# Shaping a nanobody against Plasmodium ribosomal protein L17

The target is L17, a protein of the large (60S) ribosomal subunit of Plasmodium. The sequence used here may cover only part of it.

Target sequence: MYNGAKGAGVDLRVHFKNTYEAARAIRRMKLLEAKKYLNDVIEKKRCVPFRKYNGGVGRTNQAKEFNHTQGRWPAKSCKFLLNILDNVQANAEVNIYMK

The site is mostly helical. One stretch runs from His15 to Arg27, another from Phe80 to Val88, and Leu12, Arg13, Tyr97 and Met98 lie at the margins. The binder is a nanobody of 116 residues, numbered sequentially along the chain, with binding loops called CDR1, CDR2 and CDR3.

Starting nanobody: QVQLVESGGGLVQPGGRLRLSCAASGFTGIIIMVQWYRQSPGTERELVAAIFIADGETDYGDSVKGRFTISRDNAKTTVYLEMNSLKPEDTATYYCSALGLDDDYWGRGTQVTVSS

Backbone model:
């Protein structure tokens, strides 16, 4: 009997949780600071602290700068946010963002 | 002054359909994601669906996948939840939430009741 790969769903919930935590990490940063940080996370030089969706998230010394212990390096979410921030600079909406 | 206002809730029979709307106003910044949550009395709030505003990617809770569809209008001012094949288990208060670069925003909720 063939069971197929019916259980192989896309884990979009991980992308939601990762993007939530990354977005909150950059919330208080100025635009250029946020871009630098997101690139540093992609290069694993700094982490995103996981505060709300922290179940099963490992500890890292990189979380110390955020006064926290748990963190990850969600590259997809960071690239997604970088694209948003790049569009902010290029867009008519720049005036309402990141002042 | 940022407001999220849900509408479209009501009483519907099992197997029925409803369309919820989340109208946004007063935003001065970027909204990253909009989500629908639901909560029945005595239970924890449950993520139902989410949409990533920049690229339109969507995510659904397991209990509603295939029955519910989250979408937005082209002006990005309203987010919808199309609810098909409704079951009594879908009875809850439905809340719209927005994750912005600046803050999190919540609506007041709209009641959905699925009952014979």
């Amino acid at each position: 009997m063939y069971n197929g790969a019916k259980g192989a769903g896309v884990d979009l919930r991980v992308h939601f949780k990762n993007t939530y935590e990354a977005a909150r990490a950059i919330r208080r940063m100025k635009l250029l600071e946020a871009k630098k940080y997101l690139n540093d996370v992609i290069e694993k030089k700094r982490c995103v602290p996981f505060r709300k969706y922290n179940g099963g998230v490992g500890r890292t010394n990189q979380a110390k700068e955020f006064n926290h212990t748990q963190g990850r390096w969600p590259a997809k979410s960071c690239k997604f946010l970088l694209n948003i921030l790049d569009n902010v600079q290029a867009n008519a909406e720049v005036n309402i963002y990141m002042k | 002054q940022v407001q999220l206002v849900e509408s479209g809730g009501g009483l519907v029979q099992p197997g029925g359909r409803l369309r919820l709307s989340c109208a946004a106003s007063g935003f001065t910044g970027i909204i990253i994601m909009v989500q629908w949550y639901r909560q029945s009395p005595g239970t924890e709030r449950e993520l139902v669906a989410a949409i990533f505003i920049a690229d339109g990617e969507t995510d659904y809770g397991d209990s509603v996948k295939g029955r519910f569809t989250i979408s937005r209008d082209n002006a990005k001012t309203t987010v919808y939840l199309e609810m098909n094949s409704l079951k009594p288990e879908d009875t809850a208060t439905y809340y719209c939430s927005a994750l912005g670069l600046d803050d999190d925003y919540w609506g007041r909720g709209t009641q959905v009741t699925v009952s014979s």

All structures and outcomes here are computed predictions about the interface, and none has been measured. Each candidate is made from the best design so far, the reference, and compared with it.

## The margins of CDR2 and CDR1

What does Glu57Asp do in CDR2? Predicted affinity is higher, and this candidate becomes the reference. The glutamate only grazes the target's His15 and Lys76, and the shorter aspartate grazes just His15. Nearby, the binder's Asp59 leaves target Leu12 and gains a hydrogen bond to the backbone of Phe16. The benefit may come from this local rearrangement, since position 57 itself shows little to explain it.

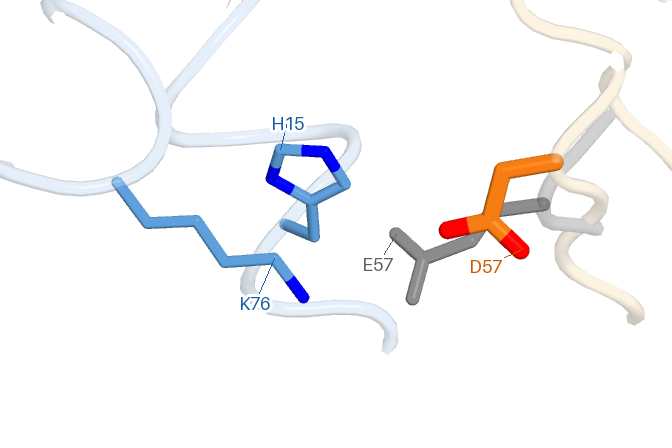
Glu57Asp beside target His15 and Lys76, with the old side chain in gray, the new one in orange and target residues in blue. The close-ups each come from a single predicted structure, whose polar contacts are dashed; the discussion ignores those that don't recur across predictions.

How does Gly29Asn fare in CDR1? Predicted affinity is about the same, so the reference stays. Glycine brushes the target's Tyr97, while asparagine finds no lasting partner. The binder's Asp59 moves its hydrogen bond from the backbone of target Phe16 to that of Arg13, apparently an even trade.

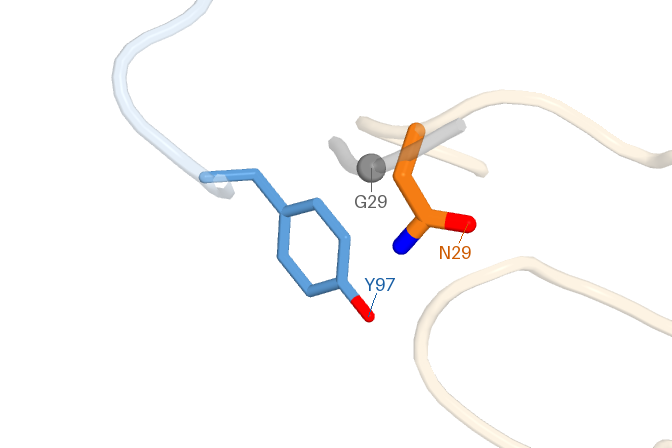
Gly29Asn near target Tyr97.

## CDR3 and the target's arginines

What happens when Gln35Tyr in CDR1 joins Gly100Ala in CDR3? The predicted effect is positive, and both swaps enter the reference. Gln35 rests against the target's Phe16, whereas tyrosine only skims Tyr20. Position 100 keeps its backbone hydrogen bond to target Arg27.

The nanobody also shifts. Its framework residue Leu47 moves from target Phe16 to Leu12, and its Met33 leaves Thr19. Its Asp59 regains Leu12 and bonds to the backbone of Arg13 in place of Phe16. Alanine may steady the loop, or tyrosine may encourage the new seating, but neither swap is tested alone.

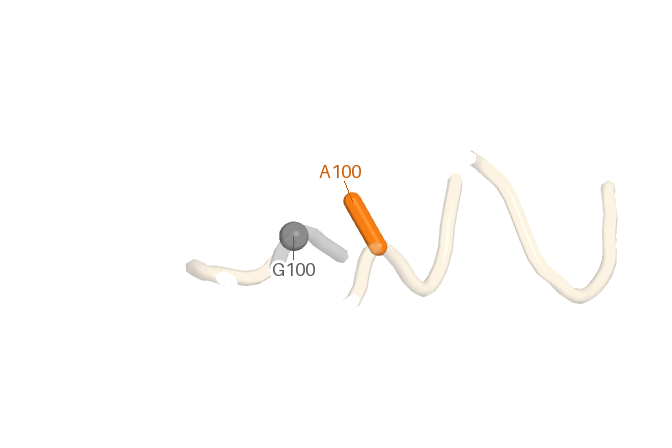
Gly100Ala, with no target residue close enough to be drawn.

And Asp104Ser, further along CDR3? Predicted affinity is far lower, and the candidate is dropped. The aspartate forms salt bridges with the target's Arg24 and Arg27, while the neutral serine holds on to nothing. The binder moves, and the backbones of its Ala100 and Asp103 lose their hydrogen bonds to Arg27. The negative charge therefore seems to position the surrounding loop as well as attract the arginines.

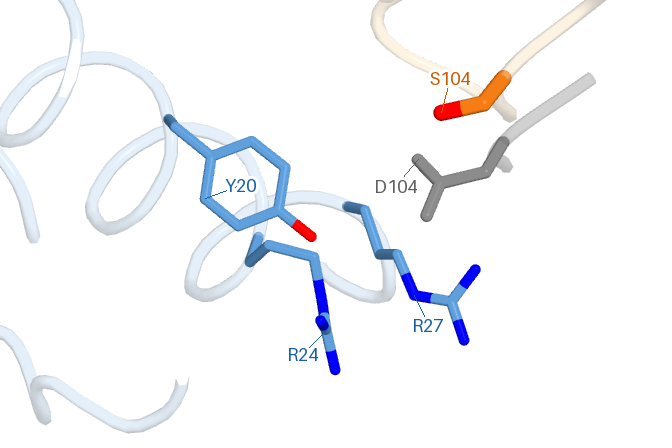
Asp104Ser with target Tyr20, Arg24 and Arg27.

What comes of pairing Asp55Pro in CDR2 with Asp104Gly? The predicted effect is strongly negative, and neither swap is kept. In the reference, Asp55 lightly touches target Phe80 and Asp104 pairs with the arginines. The candidate cannot be placed on the target with confidence, so its contacts are unknown. Losing the charge at 104 is a plausible cause, given the serine result, though proline may also distort CDR2.

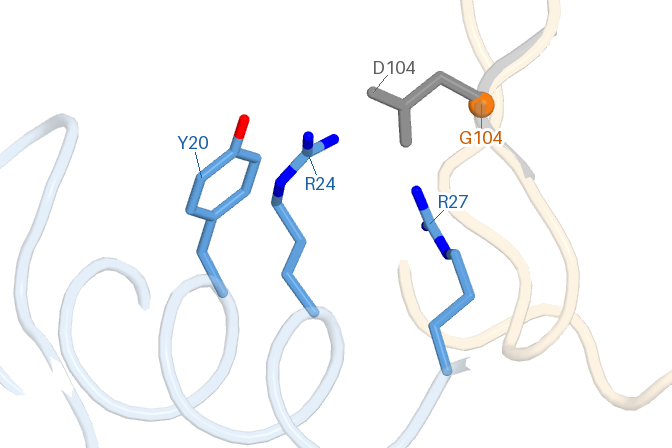
Asp104Gly, laid onto the earlier design's pose, with target Tyr20, Arg24 and Arg27.

## CDR2 against Phe16 and Phe80

How does CDR2 respond to Phe52Leu? Predicted affinity rises, making this the new reference. The phenylalanine lies against the target's His15, Phe16, Thr19 and Phe80. Leucine keeps only Phe16 and Phe80, and the binder's Asp55 now settles against Phe80 too. A smaller hydrophobic side chain may fit these aromatic rings more comfortably and let the loop come closer, even though it touches less of the target.

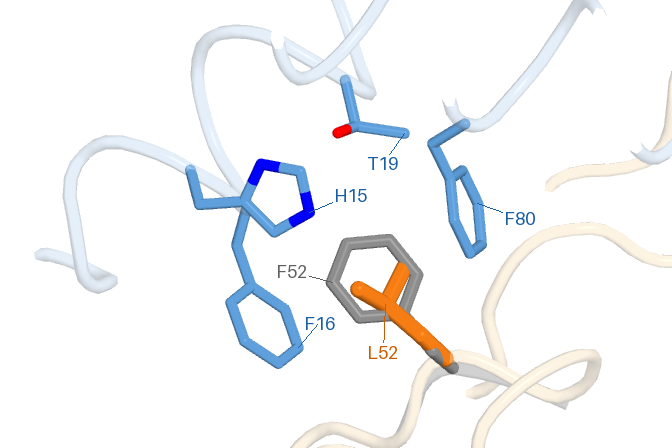
Phe52Leu among target His15, Phe16, Thr19 and Phe80.

What about Ala50Phe, just before it in the loop? Here the predicted effect is negative, and alanine stays. Alanine already touches the target's Phe16, and the new ring adds His15, but the nanobody shifts. Its Tyr35 and Leu47 gain contact with Phe16, and its Met33 with Tyr20. Meanwhile, its Leu52 and Asp57 come off Phe16, and Asp57 loses the salt bridge to target Arg13 that it makes in the reference. The ring probably takes up room that the rest of CDR2 needs.

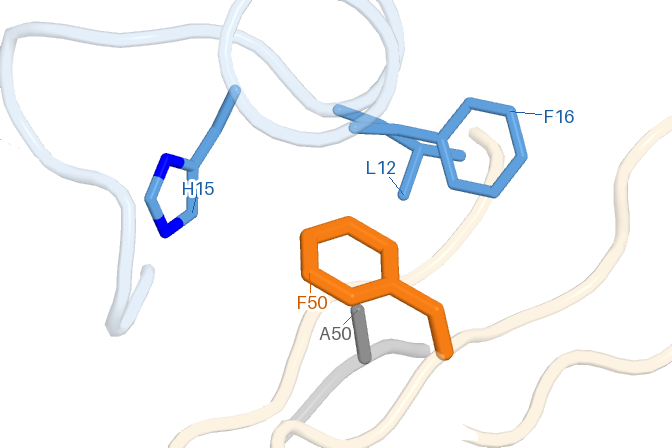
Ala50Phe with target Leu12, His15 and Phe16.

## CDR3 and CDR1 along the helices

Does Leu101Tyr in CDR3 make a difference? Predicted affinity is essentially unchanged, and leucine is retained. Leucine leans on the target's Ile26. In a shifted pose, tyrosine keeps that contact, reaches Leu85 and hydrogen bonds to the backbone of target Met29, while its own backbone bonds to Arg27. The contacts do not explain why these additions bring no gain.

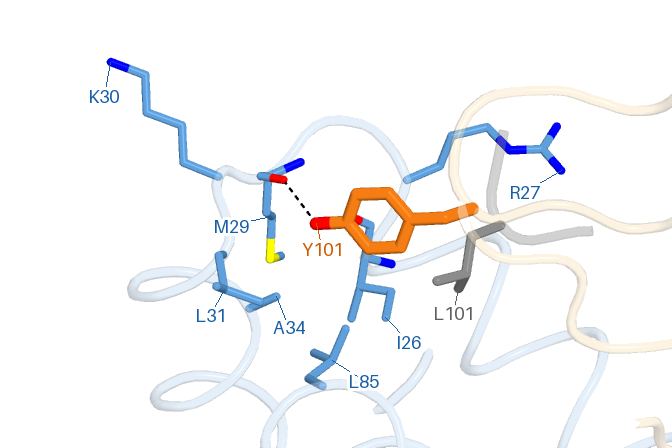
Leu101Tyr with nearby target residues, including Ile26, Arg27, Met29 and Leu85.

Back in CDR1, what does Gly29Ile bring? The predicted effect is neutral, so the reference stands. Isoleucine only brushes the target's Tyr97 and Met98, much as glycine brushes Tyr97. The binder's Ala24 and Ile31 pick up Met98 and its Leu101 picks up Leu85, but its Ile30 leaves Ile84. Position 29 seems too peripheral for a hydrophobic side chain to be usefully buried.

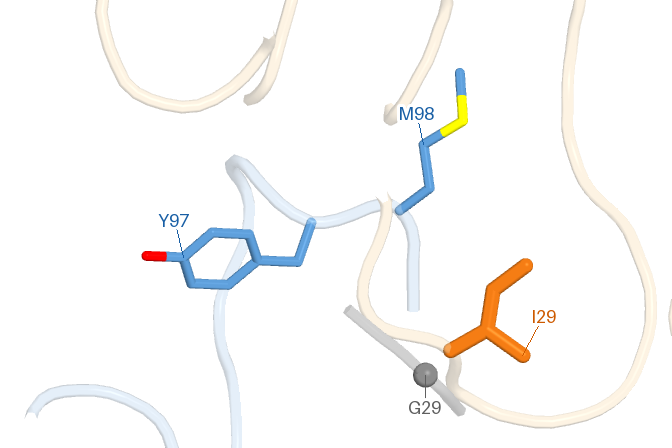
Gly29Ile near target Tyr97 and Met98, with the old binder laid onto the new pose.

How does Leu99Phe play out in CDR3? Predicted affinity holds level, and the swap is not adopted. Leucine sits against the target's Tyr20 and Arg24, and phenylalanine extends to Ala23 and Arg27 as well. The binder's Met33 gains Tyr20 and its Leu101 gains Ala23. However, its Ile32 leaves Leu81, and its Asp104 loses the salt bridge to Arg24. The gains and losses may simply cancel.

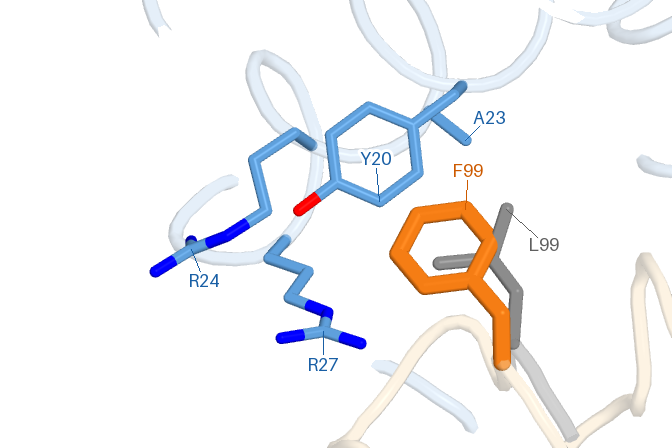
Leu99Phe against target Tyr20, Ala23, Arg24 and Arg27.

What if Gly29Ser is combined with Asp103Gly? There is no real change in predicted affinity, and the reference remains. Serine gives up glycine's faint touch on target Tyr97. Position 103 hydrogen bonds to target Arg27 through its backbone, which glycine does too. That probably explains why this aspartate can go, while its neighbor Asp104, which uses its side chain, is so sensitive.

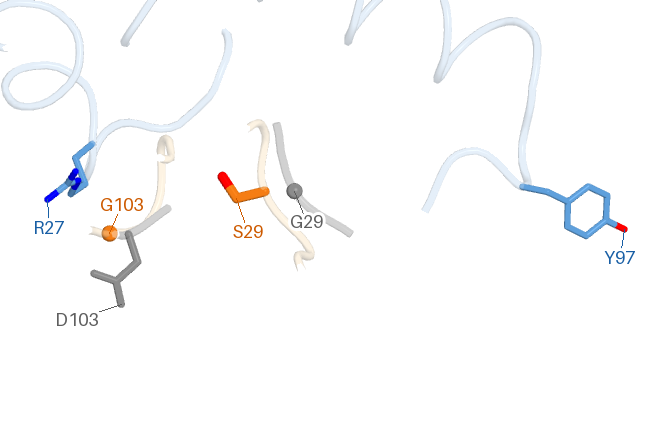
Asp103Gly and Gly29Ser with target Arg27 and Tyr97.

Where does Leu99Trp lead? Predicted affinity falls sharply, and leucine stays. Tryptophan keeps leucine's contacts with the target's Tyr20 and Arg24 and adds Arg27. The nanobody shifts, however, and the backbone of its Asp103 loses the hydrogen bond to Arg27. Since phenylalanine is tolerated here, the likely problem is the extra bulk of the double ring beside the arginines.

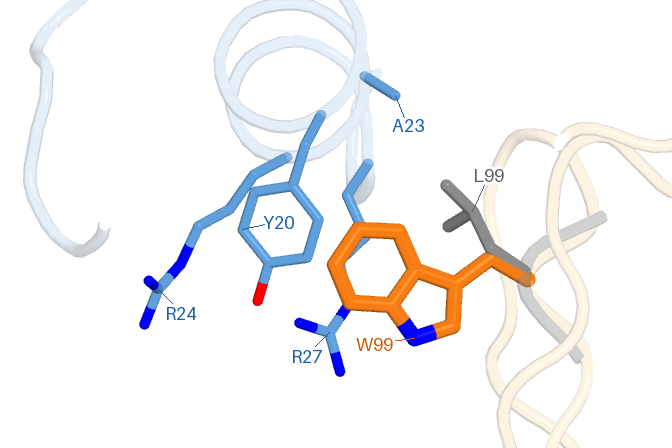
Leu99Trp with target Tyr20, Ala23, Arg24 and Arg27, with the old binder laid onto the new pose.

## The hydrophobic patch and its rim

What follows from Met33Gly in CDR1 together with Ala54Gly in CDR2? The predicted effect is heavily negative, and both are discarded. Met33 covers the target's Phe16, and glycine there makes no stable contact. Ala54 rests on target Phe80 and Ile84, where glycine merely grazes Phe80. The binder's Ile30 also leaves Ile84, and its Leu101 leaves Ile26.

New contacts, including hydrogen bonds from binder Tyr35 to the Phe16 backbone and from binder Tyr37 to target Tyr53, do not compensate. Lost hydrophobic packing and looser loops are both plausible causes, and the loss cannot be assigned to either swap.

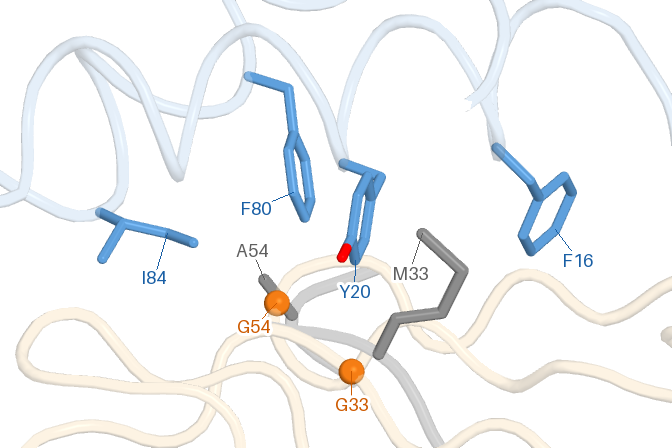
Met33Gly and Ala54Gly with target Phe16, Tyr20, Phe80 and Ile84.

Does Ile30His in CDR1 matter? Predicted affinity stays about where it is, and isoleucine is kept. Isoleucine nestles against the target's Ile84 and Val88, while histidine only skims Val94. The binder's Met33 gains target Thr19, and its Leu101 trades Ile26 for Leu85. Either these adjustments make up the difference or the packing at position 30 contributes little.

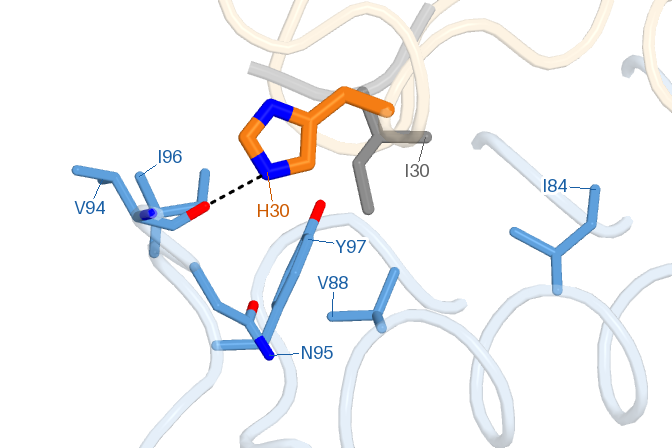
Ile30His with nearby target residues, including Ile84, Val88 and Val94.

How do Leu52Val and Asp104Glu fare together? Predicted affinity is much lower, so neither is carried forward. The shorter valine keeps the target's Phe80 but loses Phe16, and the binder's Ala54 and Asp55 come away from Ile84 and Phe80, respectively. The longer glutamate pairs only with target Arg24, leaving a salt bridge with Arg27 to the binder's Asp103. With the pose shifted and both regions disturbed, either swap could be responsible.

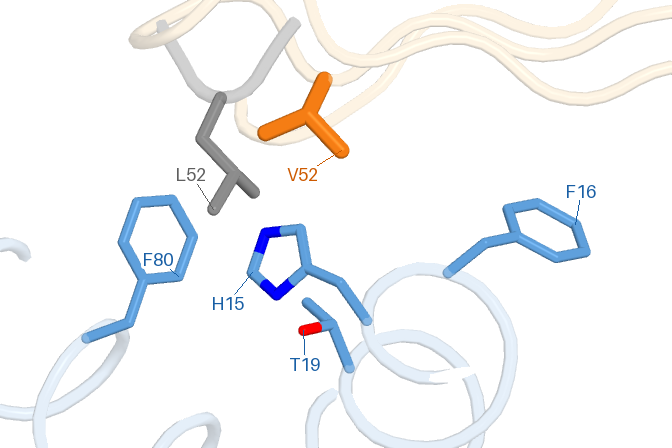
Leu52Val among target His15, Phe16, Thr19 and Phe80.

What does Leu52Pro do? It has a large negative predicted effect, and leucine stays. Like valine, proline touches the target's Phe80 without reaching Phe16. The nanobody shifts, and its Met33 and Ala50 lose Phe16 too, although its Tyr35 gains that contact and its Ile32 and Met33 move onto Phe80. Position 52 appears to need enough reach to span both rings, and proline's constrained backbone may add to the cost.

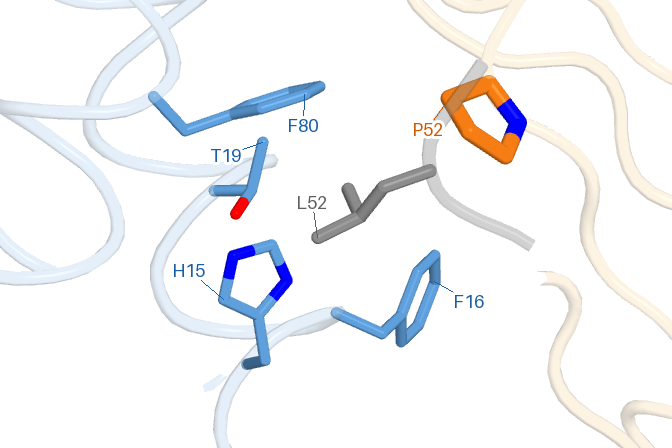
Leu52Pro among target His15, Phe16, Thr19 and Phe80.

## What this target wants from a binder

The best design carries Gln35Tyr, Phe52Leu, Glu57Asp and Gly100Ala. Its predicted affinity is far higher than that of the starting nanobody, and its interface is modelled with confidence.

Final nanobody: QVQLVESGGGLVQPGGRLRLSCAASGFTGIIIMVYWYRQSPGTERELVAAILIADGDTDYGDSVKGRFTISRDNAKTTVYLEMNSLKPEDTATYYCSALALDDDYWGRGTQVTVSS

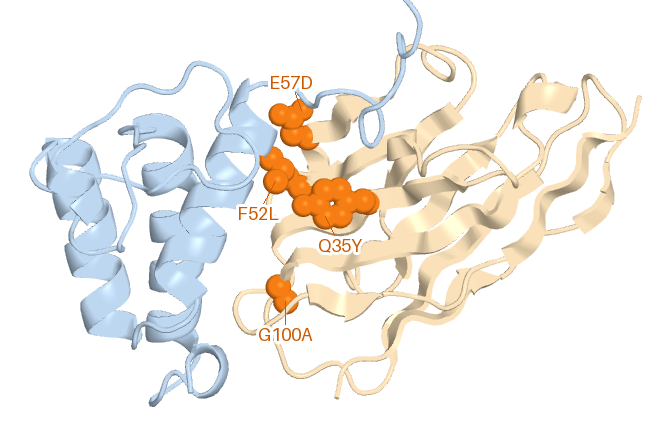
The final complex, with the target in pale blue, the binder in pale orange and the side chains that differ from the start as orange spheres.

The predictions favor a close hydrophobic fit over the target's Phe16 and Phe80. Leucine at binder position 52 spans both and does better than phenylalanine or proline. Around it, the favored design has a small Ala50, Met33 on Phe16, and Ala54 on Phe80 and Ile84. At the edge of this patch, its Asp57 forms a salt bridge with target Arg13, while its Thr58 and Asp59 add hydrogen bonds to that residue. Tyr35 and Ala100 are supported only as a pair.

At the target's Arg24 and Arg27, the predictions favor aspartate at binder position 104, with the backbone of positions 100 and 103 bonded to Arg27. Position 99 accepts leucine or phenylalanine. Binder positions 29, 30, 101 and 103 tolerate the swaps tried but gain nothing from them.

The changes to avoid, by these predictions, are removing the charge at 104, crowding in phenylalanine at 50 or tryptophan at 99, and placing proline at 52. The same goes for glycines at 33 and 54 together, and for valine at 52 combined with glutamate at 104.